A minibinder at the surface of peptidyl-tRNA hydrolase

The surface of peptidyl-tRNA hydrolase covered by this minibinder centred on a helix rich in alanine and other nonpolar residues. Around it lay a second helix, a strand and polar loops, with several lysines along the margins. The 85-residue binder met this surface mainly through its third and fourth helices, with some help from its fifth.

Target sequence: MKQAIVARADLGMGRGKLAAQVAHASLSAYEDTDSQTRKRWKGEGQKKVVLKANGESELFQLADKAERAGIPHAIIRDAGHTQLDPGTVTALAVGPADDESVDRVTGDLSLY

Starting binder sequence: QSIAQRRVGLTKKQVAKLRVLLREFLKKFNGEITPENAAEFIADAVDDGILTPKEAHGLYSVMSEVGDEEPGISVADLITKVLYQ

Backbone model:
């Protein structure tokens, strides 16, 4: 099992800010996940991969794919107390789910 | 008071528990924290009952702000700063 976090590489986020956005997206999708799946994923080591996207539209297209596949997912926005415009979409988490299911949504994306 | 106490509103006891967990994570990862295992750190804090999901959200928000103020900060140094300074 794994969770894929797709983060906007085009925004030029520093590594610390990226970590904050990734963690936020990861937890948000986890909170939308059923308890049995949560326990299995945690028991397997909570595997996460961070991938690149280059725009807001790509994140929404991937979220739509995850929704149609019935995979837990969450889009997060920056709070607006930062250098980004308020409400900027920064990341999408897909999963946790089986590796193949996650790959069908995000398998073409490059590692961050 | 630490940034976590002042800006997130965490109790002294919560921050003490987070510092213990951070030390375990820094030891496990040889002082190098990635975005992936920083996410694991916060998720473990929620699952262990140290933080509520709302408090975790506040923590991510403050981490994002500090990351903007110091764009070159490492993930490990960012979390350390938030919990200790």
């Amino acid at each position: 099992m794994k969770q894929a976090i797709v983060a906007r590489a085009d925004l030029g986020m520093g590594r610390g800010k990226l970590a904050a956005q990734v963690a936020h997206a990861s937890l948000s999708a986890y909170e939308d996940t059923d308890s049995q799946t949560r326990k299995r994923w945690k028991g397997e080591g909570q595997k996460k991969v961070v991938l690149k996207a280059n725009g807001e539209s790509e994140l929404f297209q991937l979220a739509d794919k995850a929704e149609r596949a019935g995979i837990p997912h969450a889009i997060i926005r920056d709070a607006g107390h930062t250098q980004l415009d308020p409400g900027t979409v920064t990341a999408l988490a897909v999963g946790p789910a089986d590796d193949e299911s996650v790959d069908r949504v995000t398998g073409d994306l490059s590692l961050y | 008071q630490s940034i976590a106490q002042r800006r997130v509103g965490l109790t002294k006891k919560q921050v003490a528990k987070l510092r213990v967990l951070l030390r375990e994570f820094l030891k496990k990862f040889n002082g190098e924290i990635t975005p992936e295992n920083a996410a694991e750190f916060i998720a473990d804090a929620v699952d262990d009952g140290i933080l509520t999901p709302k408090e975790a959200h506040g923590l991510y928000s403050v981490m994002s702000e500090v990351g903007d103020e110091e764009p070159g900060i490492s993930v490990a140094d960012l979390i350390t700063k938030v919990l200790y300074q």

Every structure and effect on binding here was computed, and is a presumably sensible estimate rather than a measurement. Each round introduced mutations into the current lead, the best binder to that point, and was judged against it.

Round 1 changed E to Q at position 36 and E to V at position 40, both in the binder's third helix, and predicted affinity fell sharply. Binder E36 had rested against K48 and V50 on the target strand, whereas glutamine kept only V50. Position 40 merely grazed the target in either form. Removing negative charge near target K48 may have been the cost.

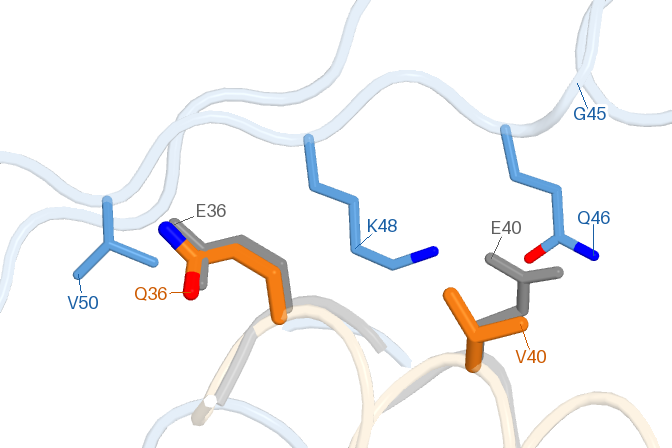
E to Q at position 36 and E to V at position 40 near target Q46, K48 and V50, with old side chains gray, new ones orange and target residues blue. Only one of the repeated predictions is pictured each time, with dashes for its possible hydrogen bonds; a bond that most other predictions lack is treated as absent in the text.

In round 2, S to N at position 64 and E to M at position 65, in the fourth helix, came out behind in the prediction. Asparagine preserved the serine's hydrogen bonds to target K17, Q21 and D78. Methionine gave up the glutamate's contact with target H81, the more visible loss, although either mutation could have contributed.

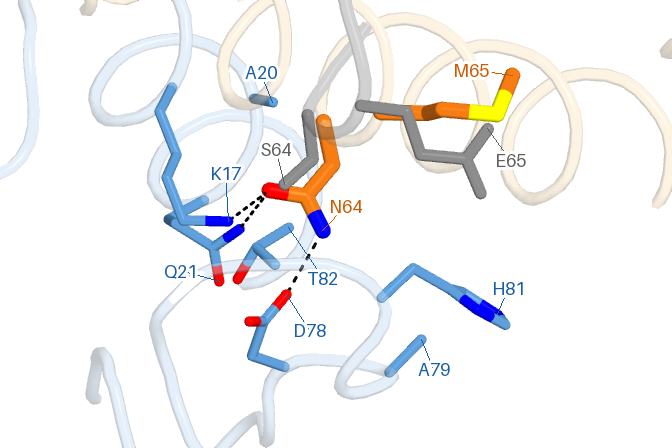
S to N at position 64 and E to M at position 65, with target K17, Q21, D78 and H81.

Round 3 combined D to Q at position 68 with V to D at position 75 and was far inferior by the score. Binder D68 had formed a salt bridge with target K17 and a hydrogen bond with T82, while binder V75, in the fifth helix, lay against target R15 and A19. The variant could not be placed reliably, perhaps because it both removed a charge pair and brought charge to a nonpolar contact.

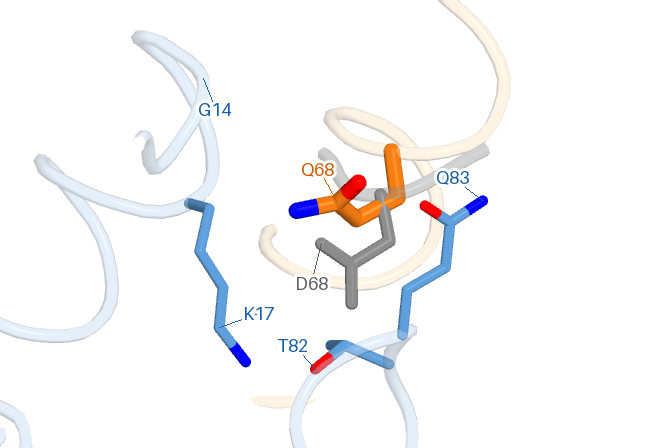
D to Q at position 68, with target K17, T82 and Q83.

With P to L at position 35 and D to H at position 68, round 4 had much lower predicted affinity. Leucine kept the proline's contacts with target L18 and A19 but exchanged R15 and V22 for V50. Histidine stayed beside target T82 and Q83 without the salt bridge to K17. Binder S64 also lost its hydrogen bonds to target K17 and D78, suggesting a wider disturbance of this polar network.

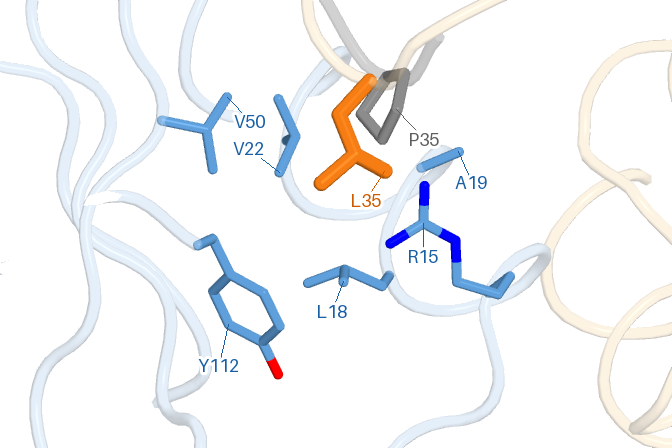
P to L at position 35, with target R15, L18, A19, V22 and V50.

Round 5 made D to E at position 44 and E to Q at position 65, and predicted affinity fell. Neither new side chain held a stable contact. The aspartate's salt bridge to target K42 and hydrogen bond to Q46 disappeared, as did the contact of position 65 with target H81, and binder D47 no longer leaned on target K42. Keeping the charge at position 44 was apparently not enough to keep its partners.

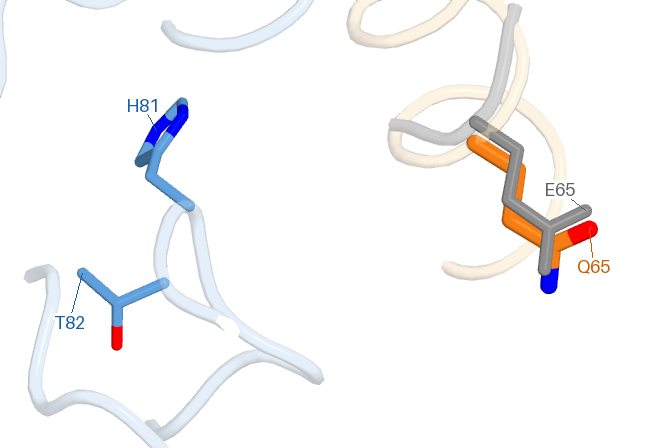
E to Q at position 65, beside target H81 and T82.

In round 6, E to W at position 36 and E to N at position 40 came out far behind in the prediction. No dependable binding arrangement emerged. As in round 1, acidic side chains near target K48 had been removed, and the bulk of tryptophan may have added to the difficulty.

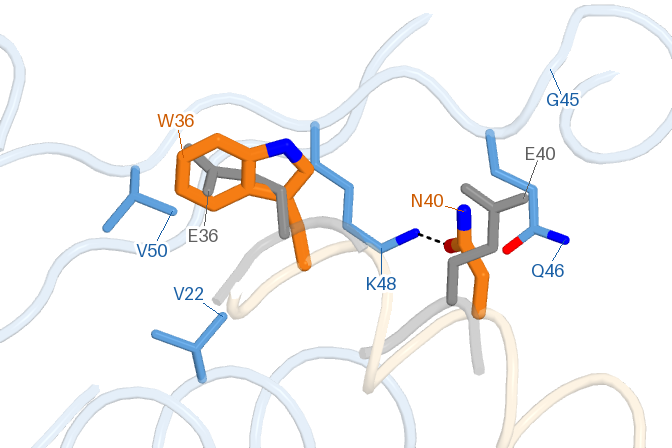
E to W at position 36 and E to N at position 40, with target Q46, K48 and V50.

Round 7, with A to V at position 56 and D to Y at position 68, was markedly inferior by the score. Its position on the target was uncertain. Binder A56 had only brushed target L27, so the effect of valine was hard to judge, but tyrosine could not supply the charge that had paired with target K17.

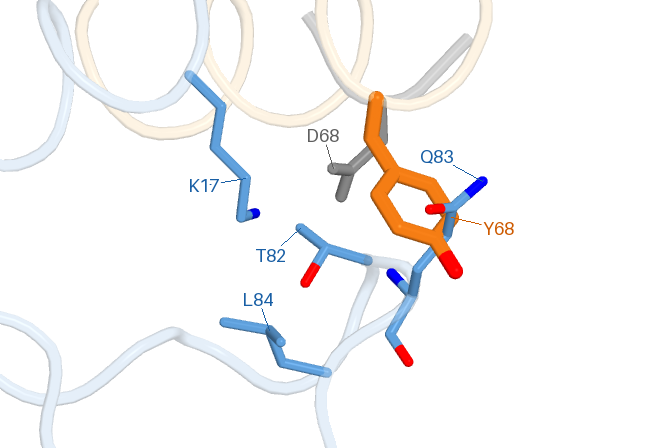
D to Y at position 68, laid onto the earlier design's pose near target K17, T82 and Q83.

Round 8 introduced E to M at position 36 and A to K at position 39, and predicted affinity dropped steeply. The modelled complex was too uncertain for new contacts to be read. Binder A39 had fitted against target A23 and K48, where a lysine would plausibly meet crowding and like charge, especially with the nearby binder glutamate gone.

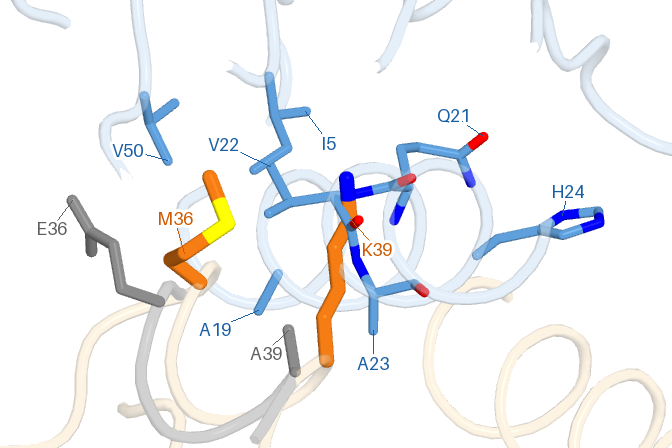
E to M at position 36 and A to K at position 39, laid onto the earlier design's pose near target V22, A23 and V50.

In round 9, E to Y at position 40 and D to S at position 68 gave far lower predicted affinity, and no convincing placement was found. Binder E40 had been marginal to the interface, whereas binder D68 had engaged target K17, T82 and Q83. A short, neutral serine probably could not fill that role, though the tyrosine may also have mattered.

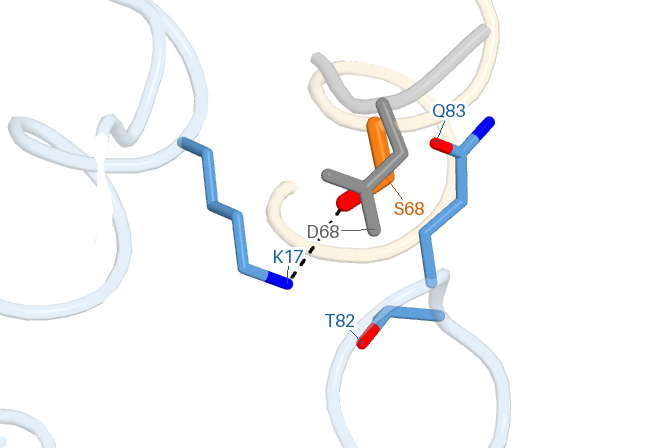
D to S at position 68, with target K17, T82 and Q83.

Round 10 changed D to W at position 47 and G to D at position 67, and predicted affinity rose. Tryptophan surrendered a hydrogen bond to target Y30 and a salt bridge to K42, but spread its ring across Y30, W41, K42 and Q46. Where glycine had scarcely reached the target, the new aspartate touched G14, G16 and K17 and hydrogen-bonded to the backbone of G16 and K17. These lay near the start of a target helix, where exposed amide groups generally suit a carboxylate.

Either gain could have outweighed the losses, which included the hydrogen bond from binder S64 to target Q21. The variant became the current lead, and both mutations were carried forward.

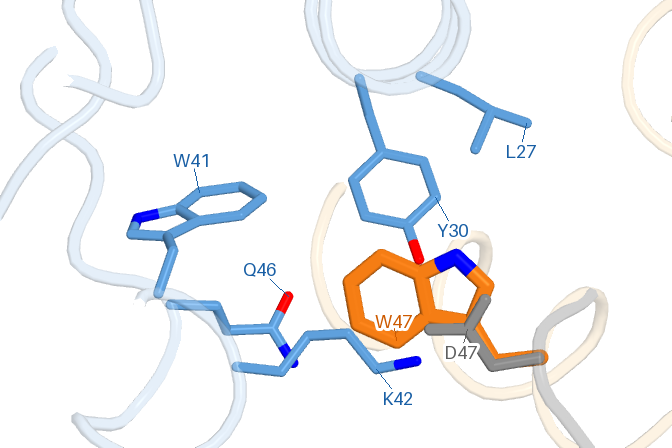
D to W at position 47, with target Y30, W41, K42 and Q46.

Round 11 paired S to N at position 64 with D to L at position 68 and came out far behind the current lead in the prediction. Asparagine hydrogen-bonded to target Q21 instead of K17. Leucine lay against target T82 and Q83, lacking the aspartate's salt bridge to K17 and its hydrogen bond to the Q83 backbone. Nonpolar contact seemed a poor substitute for these polar links.

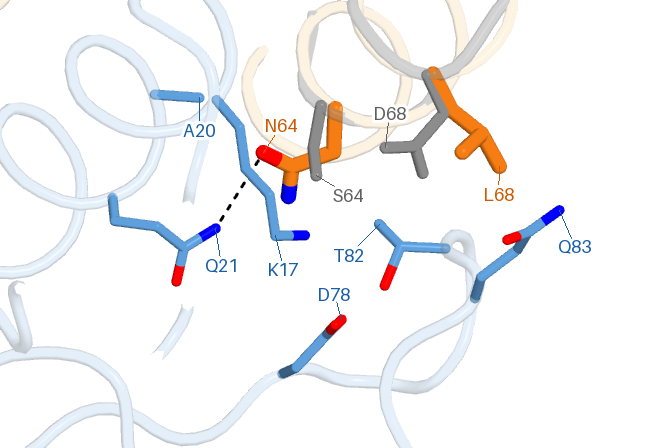
S to N at position 64 and D to L at position 68, with target K17, Q21, T82 and Q83.

Round 12, with A to I at position 43 and Y to I at position 60, was superior by the score. Alanine had hardly reached target Q46, while binder I43 met target L27, Y30 and Q46. Binder I60 kept the tyrosine's contacts with target A23 and H24 and added A20, which binder M63 released. Binder W47 shifted from target Y30 and Q46 toward R38 and K39, and binder D44 gained a salt bridge to target K42.

The branched side chains probably fitted the central target helix more closely, although their contributions were not separated. Both were retained in the new current lead.

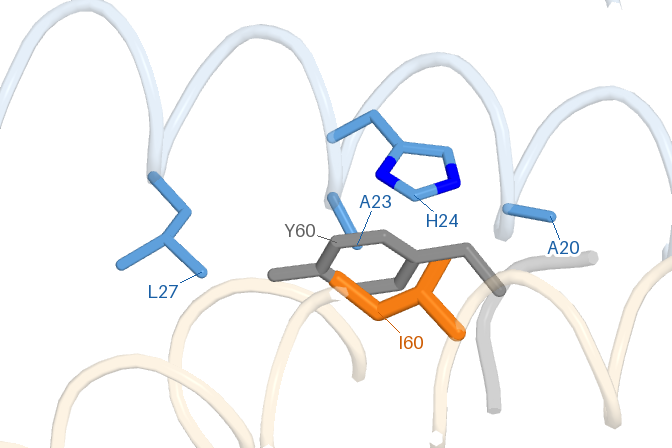
Y to I at position 60, with target A20, A23, H24 and L27.

In round 13, V to L at position 8 and P to A at position 53 left predicted affinity about the same. Position 8, in the first helix, made no lasting target contact with either residue. Alanine touched target E31 as proline had, and the loss of contact between binder L78 and target G16 carried no evident cost. Neither mutation was kept.

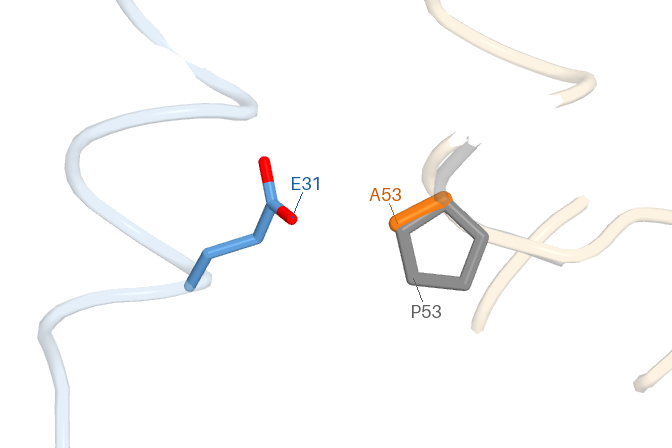
P to A at position 53, beside target E31.

Round 14 made A to F at position 38 and I to K at position 60, and predicted affinity fell a long way. The variant had no trustworthy placement. Lysine would have brought charge to the snug contact with target A20, A23 and H24, while phenylalanine may have been too large where alanine had just skimmed target A19.

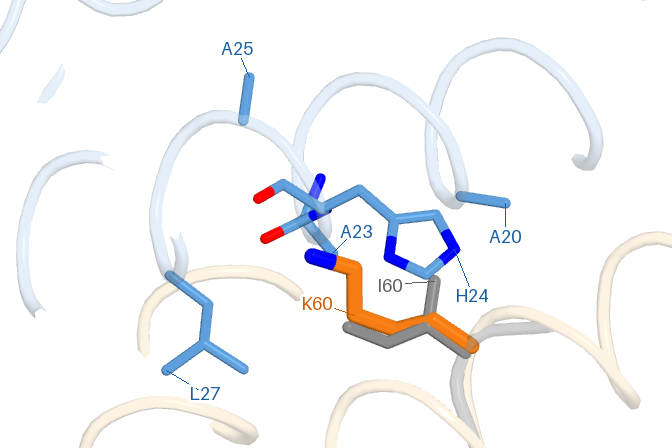
I to K at position 60, laid onto the earlier design's pose near target A20, A23 and H24.

With E to Q at position 40 and I to F at position 60, round 15 was inferior by the score. Glutamine still met target Q46, and phenylalanine still covered target A20, A23 and H24. Among the shifts elsewhere, binder W47 lost target R38 and binder V46 gained target L27. The contacts did not clearly explain the decline.

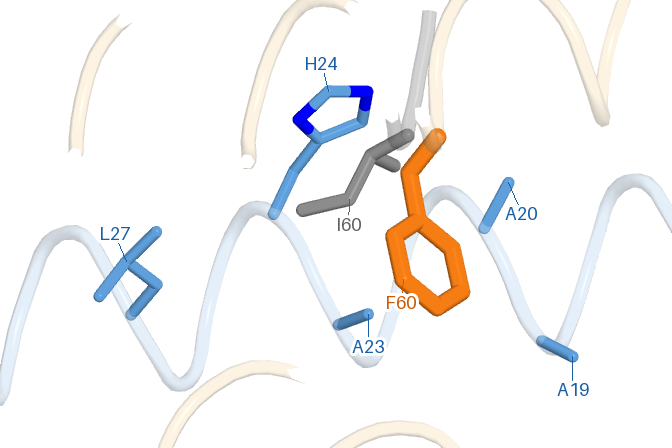
I to F at position 60, with target A20, A23, H24 and L27.

In round 16, E to H at position 40 and A to Q at position 56 came out far behind in the prediction. Histidine maintained the contact with target Q46. Glutamine pressed against target L27, which alanine had only approached, while binder P53 lost target E31 and binder H57 lost its packing against target H24 and its hydrogen bond to E31. The longer side chain may have wedged this part of the fourth helix away.

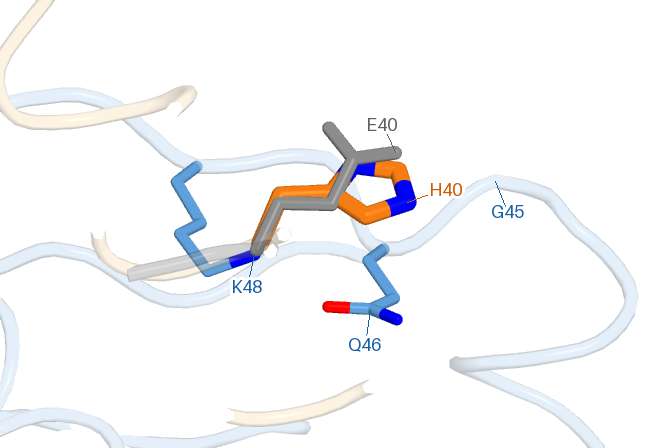
E to H at position 40, with target G45, Q46 and K48.

Round 17 combined P to M at position 35 with E to H at position 40 and was about level by the score. Methionine retained target L18 and A19 and traded V22 for V50 and Y112, while histidine added a hydrogen bond to target Q46. Tolerance of the histidine here pointed to the glutamine as the likelier problem in round 16. The current lead stayed unchanged.

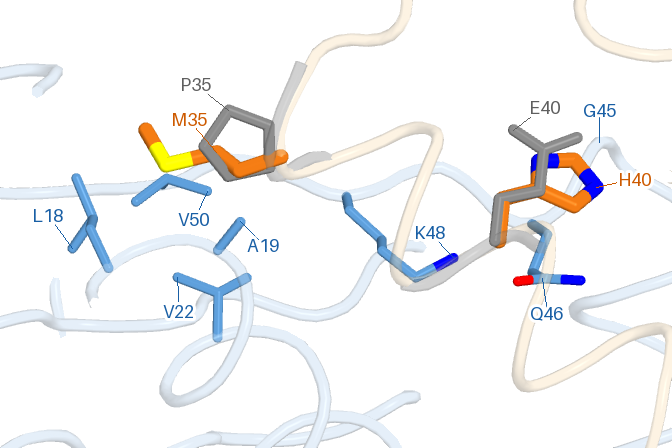
P to M at position 35 and E to H at position 40, with target L18, A19, Q46 and V50.

Round 18 changed D to A at position 67 and D to E at position 68, and predicted affinity hardly moved. Alanine touched target G16 and K17 without the aspartate's backbone hydrogen bond. Glutamate preserved the salt bridge to target K17 and bonded to the Q83 backbone. Elsewhere, binder S64 regained target Q21 and binder H57 lost target H24. Gains and losses may have cancelled, and the mutations were not adopted.

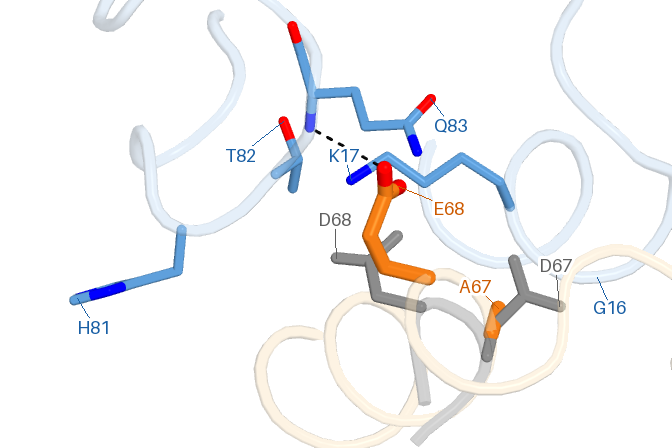
D to A at position 67 and D to E at position 68, with target G16, K17, T82 and Q83.

In round 19, W to I at position 47 and P to D at position 53 roughly tied with the current lead in the prediction. Isoleucine held target K42 and took up Y30 in place of R38 and K39. Aspartate sat close to the like charge of target E31, and binder H57 and S61 lost hydrogen bonds to target H24. The contacts left it unclear why this brought no net penalty. The variant was set aside.

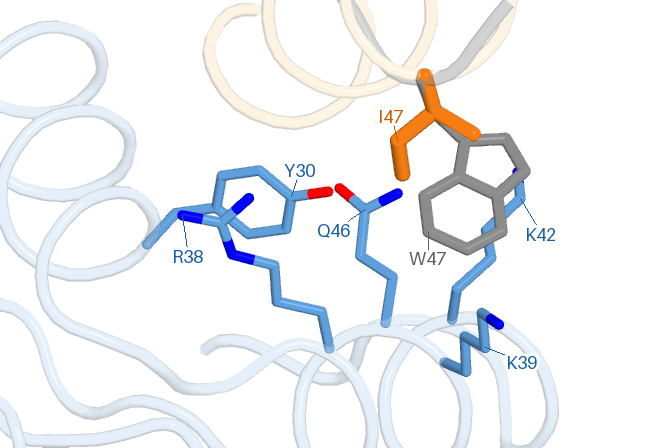
W to I at position 47, with target Y30, R38, K39 and K42.

The best design overall was that of round 12, whose predicted affinity was far higher than the starting binder's and whose interface was modelled with confidence. It carried A to I at position 43, D to W at position 47, Y to I at position 60 and G to D at position 67.

Final binder sequence: QSIAQRRVGLTKKQVAKLRVLLREFLKKFNGEITPENAAEFIIDAVWDGILTPKEAHGLISVMSEVDDEEPGISVADLITKVLYQ

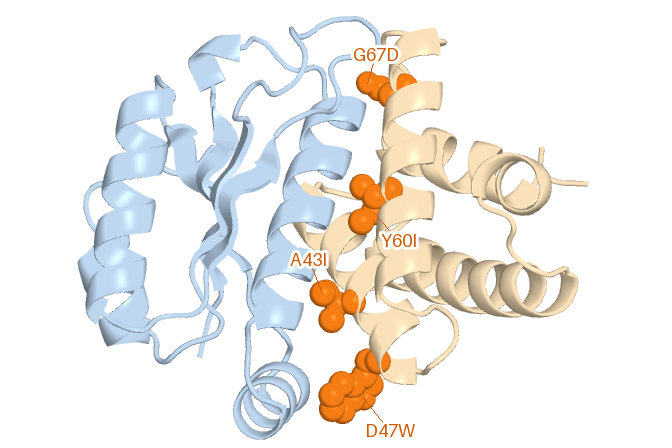
The final complex, with the target pale blue, the binder pale orange and side chains that differ from the start as orange spheres.

Because mutations came in pairs, preferences at single positions remained inferences. The predictions favored a nonpolar centre, with isoleucine at binder positions 43 and 60 against the target helix from A20 to Y30, and small alanines at binder positions 39 and 56. A hydrophobic residue suited position 47 near target K42, with either tryptophan or isoleucine serving. Around this centre they favored polar partners: an acidic residue at binder position 68 and serine at 64 for target K17, glutamate at binder position 36 near target K48, and aspartate at binder position 44 for target K42 and Q46. Aspartate at position 67 matched the target backbone, although alanine was tolerated alongside glutamate at 68. Positions 35, 40 and 53 allowed some variation.

The predictions most consistently disfavored variants with a neutral residue at binder position 68 or 36. They also went against those with lysine at 39 or 60, aspartate at 75, larger residues at 38 or 56, an aromatic ring at 60, or a replacement for the glutamate at 65.